Biochemist: This site on a diguanylate cyclase from Rhodospirillales mixes greasy side chains with charged ones across helices, strands and loops. How does a nanobody cover the first kind without burying the second unpaired?

The target sequence: MANQFRSEPVYNIGHVNEYALDRDSHPSGHHPHSPYPQNEPPHVPHSVADVASILGLPDAAITPAVLKAVTGLLSEADRLRWMESQNRRRQAYLEGLAERDPVVPALNRRGFIRELEALLSTGHGSGTLVLLHVAGIEHLRQIQGLAAGDGALRHVTAHLVGSLRTSDPVGLMGGSDFALLLSGTELTDARDKVRDVMERINQQPFYWQGDVHSFALFSGYHVLQPGENAESAIAAADRARRGLPG

The starting nanobody: QVQLQESGGGLVQAGGSLRLSCTTSGLTSSIALLSWFRQAPGEEREFVGAIMLADGFTDYADSVKGRFTISRDNAKNTFYLQMNSLKTEDTAVYYCAAGRRNYIGSLEDVDYWGQGTQVTVSS

Folding the sequences together gives this model.
């Protein structure tokens, strides 16, 4: 069902930060801030002078019938612009849900695959795909609950994101398996970079409710090949993670 | 000097069970991870499972999860791979391994290897 409310608020409000989705912001006055629809759009009245200016006519030429017709059209235009603004907000919100993980500040599986497909589609994209399995998180979930597992995932994600270039996609592929796309990075450099991150995680234990937790990490690497698709590249990195070439 | 020696390999019928042992000597307090790998003919060495020494927590490759169990006997300096419900695709040389780090991304991350023991699963 289409949003039919409010004149267009400044677009900048809707693009600010998907992490603010957990904040409860109740709109007041004429400018709703929620991605969810408000009951009514802001109402902006149009005077005889406004209508006269728009039509390029003297105020006296604006009959009540002309005023009513023109203000009706202006109100509909205002409502359509407001609806467009609300739809853009909703679209950005839904796109974030579709491609971002709900727990950690990383891409989900779909978002990561899209980034990998984009690189492969350039025909000369190069880089190394990395799969990283983090062992021990499922055990932690079982003994201390879902929130502890989520905290551990955030802990690992913070080290991955903090150690990689902002242009290097990081995705949580499900469970405790991460994917990294190191564009323009050859195998040796990718191994060195990921080893440094794994060592940092190994040296930085996760604390939860007074207990210290460490994790085992297993990585596998696949140098992107011309003409391959994302599915085969991921499968190759997964095989490499399970088989450990020297 | 750290030394690892596997034993307990052999021939077993599909659906059967086998327990491998890895006798360890010279383990230092710096060893963090004990693990099992396997290598079928013509294939690369494959991760089977590991036990983290600090917590005793274990993790397994998906292909063996639920069938294989790693355990440790500190008094005998031995850790084990209990293999149940064996399949013909489990046929391989099995290696125990030790590392100072809690991560493995390539063969060089493993500091010590055993000599391997053959497991053959017949149909």
């Amino acid at each position: 069902m289409a949003n039919q409310f409010r004149s267009e608020p400044v677009y900048n409000i809707g693009h600010v930060n998907e992490y603010a989705l957990d904040r409860d912001s109740h709109p007041s006055g004429h400018h709703p801030h929620s991605p969810y629809p408000q009951n009514e759009p802001p109402h902006v009245p149009h005077s005889v002078a406004d209508v006269a200016s728009i039509l390029g006519l003297p105020d006296a030429a604006i009959t009540p019938a002309v005023l009513k017709a023109v203000t009706g059209l202006l109100s509909e235009a205002d409502r359509l612009r407001w609806m467009e603004s609300q739809n853009r907000r909703r679209q950005a919100y839904l796109e974030g849900l579709a491609e971002r993980d709900p727990v950690v500040p990383a891409l989900n599986r779909r978002g990561f695959i899209r980034e990998l497909e984009a690189l492969l589609s350039t025909g000369h994209g190069s880089g190394t795909l990395v799969l990283l399995h983090v062992a021990g998180i499922e055990h932690l979930r079982q003994i201390q609950g879902l929130a502890a597992g989520d905290g551990a995932l955030r802990h690992v994600t913070a080290h991955l994101v903090g150690s990689l270039r902002t242009s290097d996609p990081v995705g949580l592929m499900g469970g405790s398996d991460f994917a990294l796309l190191l564009s323009g990075t050859e195998l040796t450099d990718a191994r060195d970079k990921v080893r440094d991150v794994m060592e940092r995680i190994n040296q930085q234990p996760f604390y939860w409710q007074g207990d210290v937790h460490s994790f085992a990490l297993f990585s596998g690497y696949h140098v992107l090949q011309p003409g391959e698709n994302a599915e085969s590249a991921i499968a190759a990195a997964d095989r490499a993670r399970r088989g450990l070439p020297g | 000097q750290v030394q690892l020696q596997e034993s307990g390999g052999g021939l077993v019928q599909a659906g059967g069970s086998l327990r491998l042992s890895c006798t360890t000597s010279g383990l230092t307090s710096s060893i963090a991870l004990l693990s099992w790998f396997r290598q079928a003919p013509g294939e690369e060495r494959e991760f089977v499972g590991a036990i983290m020494l600090a917590d005793g927590f274990t993790d397994y490759a998906d292909s063996v999860k639920g069938r294989f169990t790693i355990s440790r006997d500190n008094a005998k300096n031995t850790f084990y791979l209990q293999m149940n419900s064996l399949k013909t695709e489990d046929t391989a040389v099995y290696y125990c391994a030790a590392g100072r780090r809690n991560y493995i991304g390539s063969l060089e991350d493993v500091d010590y290897w055993g000599q391997g023991t053959q497991v053959t699963v017949s149909s």

Structural biologist: We can follow that change by change, numbering each chain sequentially rather than by an antibody scheme. Structures and binding effects alike come from computer models, not measurements.

Biochemist: What does M52I/L107S do in trial 1?

Structural biologist: In the binder, Met52 of CDR2 rests on the target's Ser214 and Phe215, and Leu107 of CDR3 on Leu244 and Gly246. Predicted affinity rises, making this the running best. Ile52 now lies against Phe215 and Ala216, while Ser107 only grazes Leu244 and Pro245. Branched isoleucine may fit more snugly than flexible methionine, but the two effects cannot be separated.

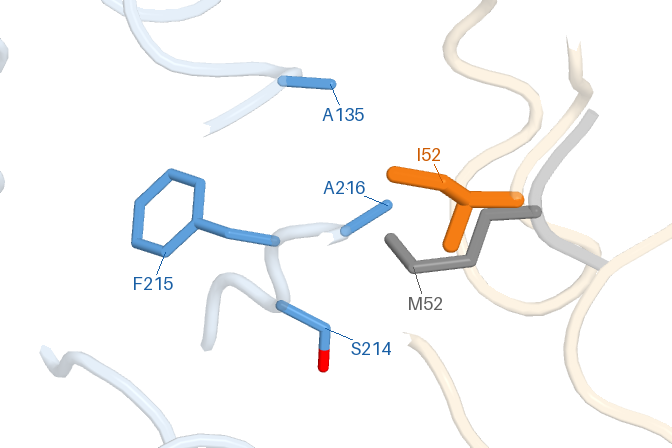
M52I near target Ser214, Phe215 and Ala216, with the old side chain gray, the new one orange and target residues blue. These views use one predicted model apiece and draw its polar contacts as dashes; a bond that most other predictions lack is treated as absent in the text.

Biochemist: And F57Y in trial 2?

Structural biologist: The binder's Phe57, in CDR2, leans on target Gly136 and His139. The change is predicted to impair binding severely, and no reliable pose emerges. Perhaps there is no room for the added hydroxyl.

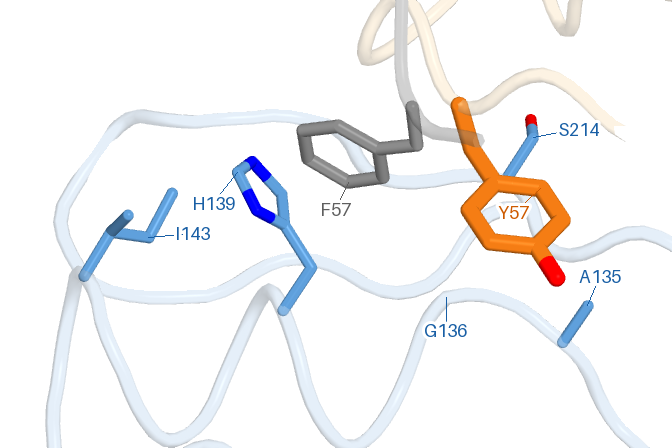
F57Y beside target Gly136, His139 and Ile143.

Biochemist: Trial 3 is N102E/D109T. What do those residues touch?

Structural biologist: Both belong to CDR3. Asn102 hydrogen-bonds through the backbone with target Asn202 and Leu217, and Asp109 forms a salt bridge with Arg195. Predicted affinity falls sharply, leaving the binding mode uncertain. Threonine cannot replace that salt bridge, and glutamate adds charge near the strand pairing; either could be responsible.

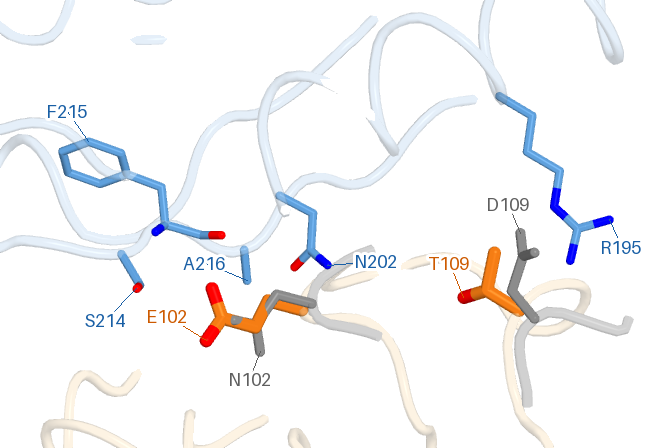
N102E/D109T overlaid on the earlier pose, with target Arg195, Asn202 and Ala216.

Biochemist: What about I104W/S106L in trial 4?

Structural biologist: In CDR3, Ile104 pairs its backbone with target Leu217 and Ser219 and lays its side chain on Phe218. Ser106 just brushes Arg191 and Leu244. The predicted effect is strongly negative, with no dependable model of the complex. Both replacements are bulkier and might push the loop off the target's strand.

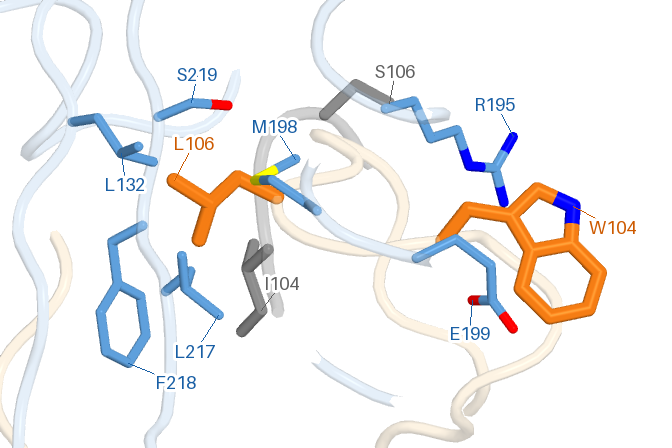
I104W/S106L overlaid on the earlier pose, with target Leu217, Phe218 and Ser219.

Biochemist: How does R101F fare in trial 5?

Structural biologist: CDR3's Arg101 makes a salt bridge with target Glu199, though it also sits near the positive Arg195. Phenylalanine is expected to reduce affinity greatly, and the nanobody finds no convincing placement. The salt bridge probably outweighs any repulsion.

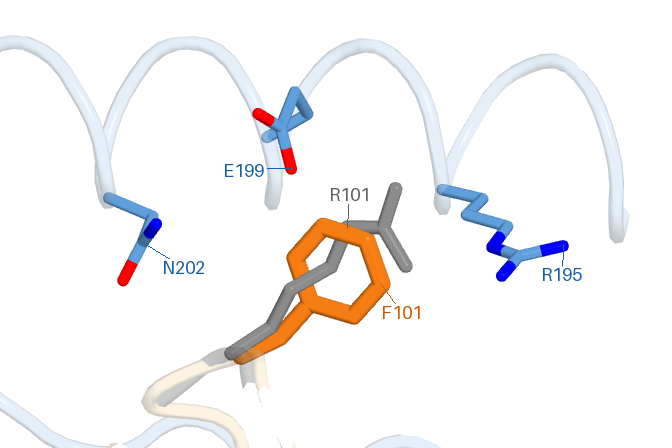
R101F overlaid on the earlier pose, with target Arg195, Glu199 and Asn202.

Biochemist: Trial 6 brings S106G/S107Y.

Structural biologist: These binder serines make only glancing contacts, Ser106 with target Arg191 and Leu244, Ser107 with Leu244 and Pro245. The variant is predicted to bind better and becomes the running best. Tyr107 settles against Leu244 and Pro245, while Gly106 stays peripheral. Nearby, the binder's Asn102 now touches Ala216, and its Gly105 gains a backbone hydrogen bond to Arg191. The ring plausibly covers nonpolar surface while glycine lets the loop adjust, though the credit belongs to the pair.

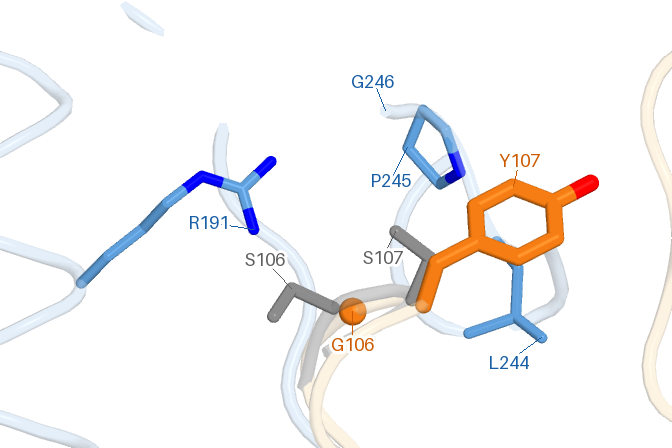
S106G/S107Y with target Arg191, Leu244 and Pro245.

Biochemist: What happens with Y103F/I104E in trial 7?

Structural biologist: CDR3's Tyr103 nestles among target Arg195, Met198, Glu199, Asn202 and Leu217, and hydrogen-bonds to Glu199. Ile104 still pairs with the strand and covers Phe218. Predicted affinity falls steeply, and the pose shifts. Phe103 takes over the strand pairing and the Phe218 contact, while Glu104 forms salt bridges with Arg191 and Arg195 and touches Tyr221. The loop appears to slip by one residue, and the new ion pairs seemingly cannot make up for leaving the tyrosine's niche.

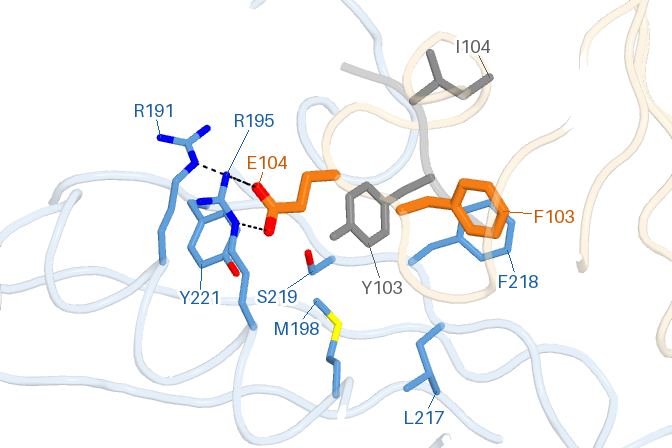
Y103F/I104E, with the old binder overlaid on the new pose, near target Arg191, Arg195 and Phe218.

Biochemist: And A32Q in trial 8?

Structural biologist: Ala32, in CDR1, has no consistent contact with the target. Predicted affinity is essentially unchanged, so alanine stays. Gln32 just reaches target Asn202, probably too lightly to matter.

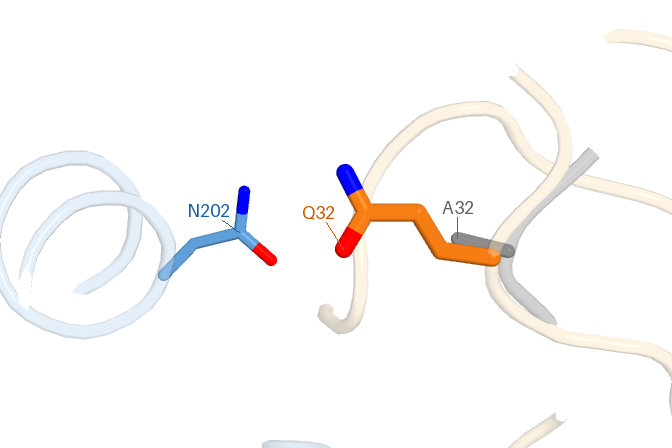
A32Q near target Asn202.

Biochemist: What does R100K do in trial 9?

Structural biologist: Arg100 of CDR3 has no lasting target partner. The predicted effect is about neutral, and the running best stands. Lys100 finds no partner either, although the neighboring Arg101 now rests on target Asn202. Keeping the charge at a position outside the interface presumably disturbs little.

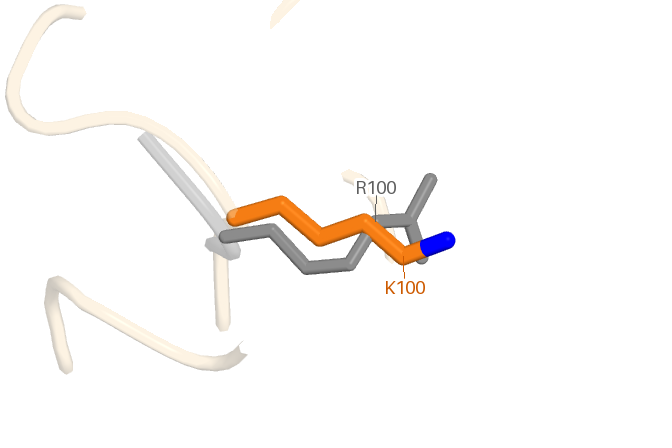
R100K, with no target residue close enough to be drawn.

Biochemist: Trial 10 combines D59Y/G105E.

Structural biologist: CDR2's Asp59 hydrogen-bonds to target His133 and touches Ala135, while Gly105 has its backbone bond to Arg191. This variant is predicted to bind far worse and has no trustworthy pose. Tyrosine could crowd His133, or a side chain at 105 could distort CDR3.

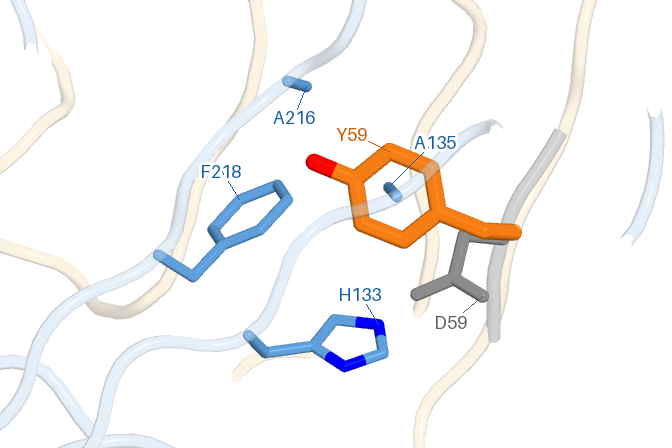
D59Y overlaid on the earlier pose, with target His133, Ala135 and Phe218.

Biochemist: What about Y103M/Y107V in trial 11?

Structural biologist: The binder's Tyr103 occupies its niche by target Met198 and Glu199, and Tyr107 covers Leu244 and Pro245. Replacing both is expected to reduce affinity drastically, and the complex cannot be modelled with confidence. Methionine lacks the ring and hydroxyl, and valine offers less surface, so both contacts may suffer.

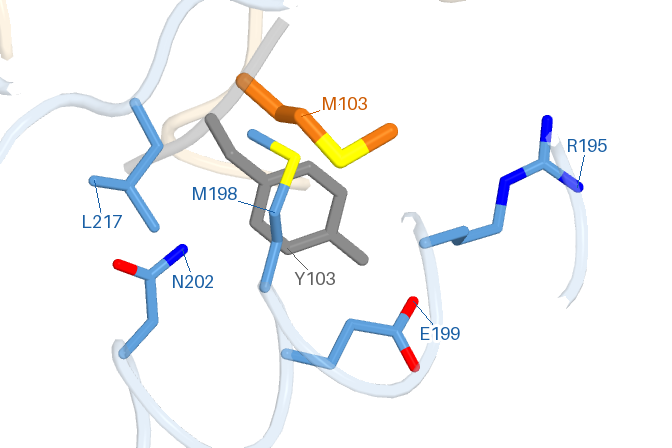
Y103M among target Arg195, Met198, Glu199 and Leu217.

Biochemist: And Y103F/G106P in trial 12?

Structural biologist: Tyr103 has the same neighbors, including its hydrogen-bond partner Glu199, and Gly106 skims target Arg191 and Leu244. The predicted effect is heavily negative, with the pose unresolved. Phenylalanine lacks the hydroxyl, but proline also stiffens the backbone, so the loss cannot be pinned on either.

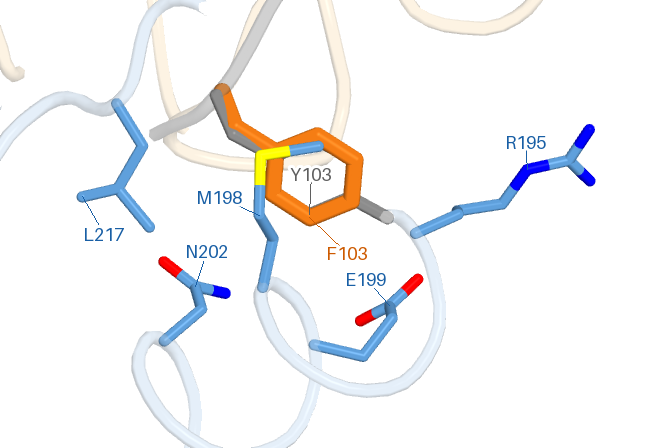
Y103F among target Met198, Glu199 and Asn202.

Biochemist: How does F57A fare in trial 13?

Structural biologist: The binder's Phe57 still lies on target Gly136 and His139. Alanine is predicted to improve binding and joins the running best. Ala57 touches only His139, so added contact does not explain the gain. Taken with the tyrosine result, it suggests a cramped spot where even phenylalanine is too large.

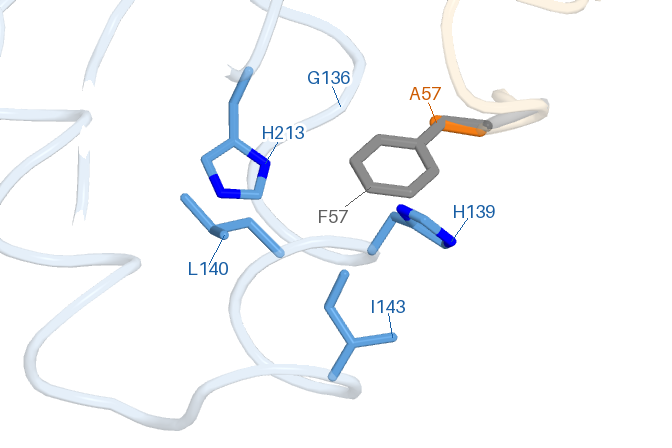
F57A beside target Gly136, His139 and Ile143.

Biochemist: What does D59T do in trial 14?

Structural biologist: The binder's Asp59 sits against target His133 and Ala135, hydrogen-bonding to the histidine. Predicted affinity falls, so aspartate stays. Thr59 keeps a hydrogen bond to His133 and touches Ala135 and Phe218, so the contacts offer no clear explanation. A carboxylate may simply be the better partner for histidine.

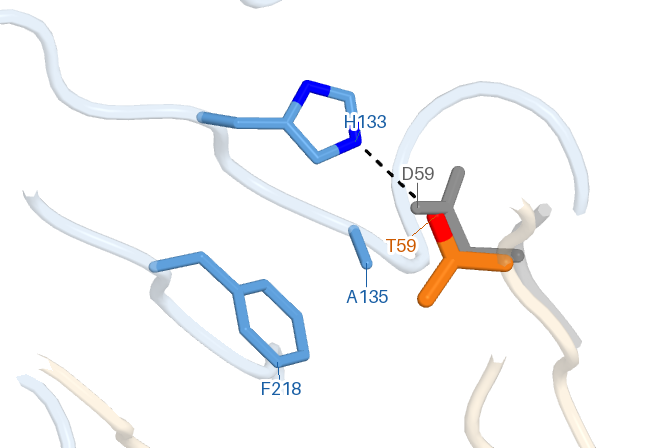
D59T with target His133, Ala135 and Phe218.

Biochemist: Which design comes out best overall?

Structural biologist: The one from trial 13, carrying M52I/F57A/S106G/L107Y relative to the start. It is predicted to bind far better than the starting nanobody, with a confidently modelled interface.

Its sequence: QVQLQESGGGLVQAGGSLRLSCTTSGLTSSIALLSWFRQAPGEEREFVGAIILADGATDYADSVKGRFTISRDNAKNTFYLQMNSLKTEDTAVYYCAAGRRNYIGGYEDVDYWGQGTQVTVSS

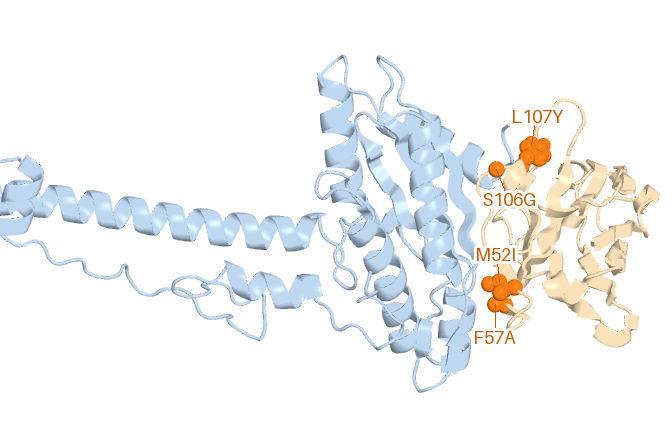
The whole final complex, with the target pale blue, the binder pale orange and side chains that differ from the start as orange spheres.

Biochemist: So what does this target want from a binder?

Structural biologist: The predictions favor a CDR3 whose Asn102 and Ile104 pair with the target's Leu217 to Ser219 strand, with Tyr103 tucked beside Met198 and Glu199. Around that, they favor complementary charges: binder Arg101 for target Glu199, and binder Asp109 for target Arg195. Tyr103, Ile104 and Asp109 only change alongside other residues, so their individual importance is inferred.

Nonpolar patches suit binder Ile52 on target Phe215 and Ala216, and Tyr107, preceded by glycines, on Leu244 and Pro245. The framework helps too, with Phe47 on target Phe218, and Phe37 and Trp113 on Leu244. In CDR2, the models prefer a small residue at 57 and aspartate at 59, while binder positions 32 and 100 tolerate the changes tried. They disfavor an aromatic ring at 57, losing the charge at 101, and combinations that remove Tyr103 or add bulk or rigidity at 104 to 106.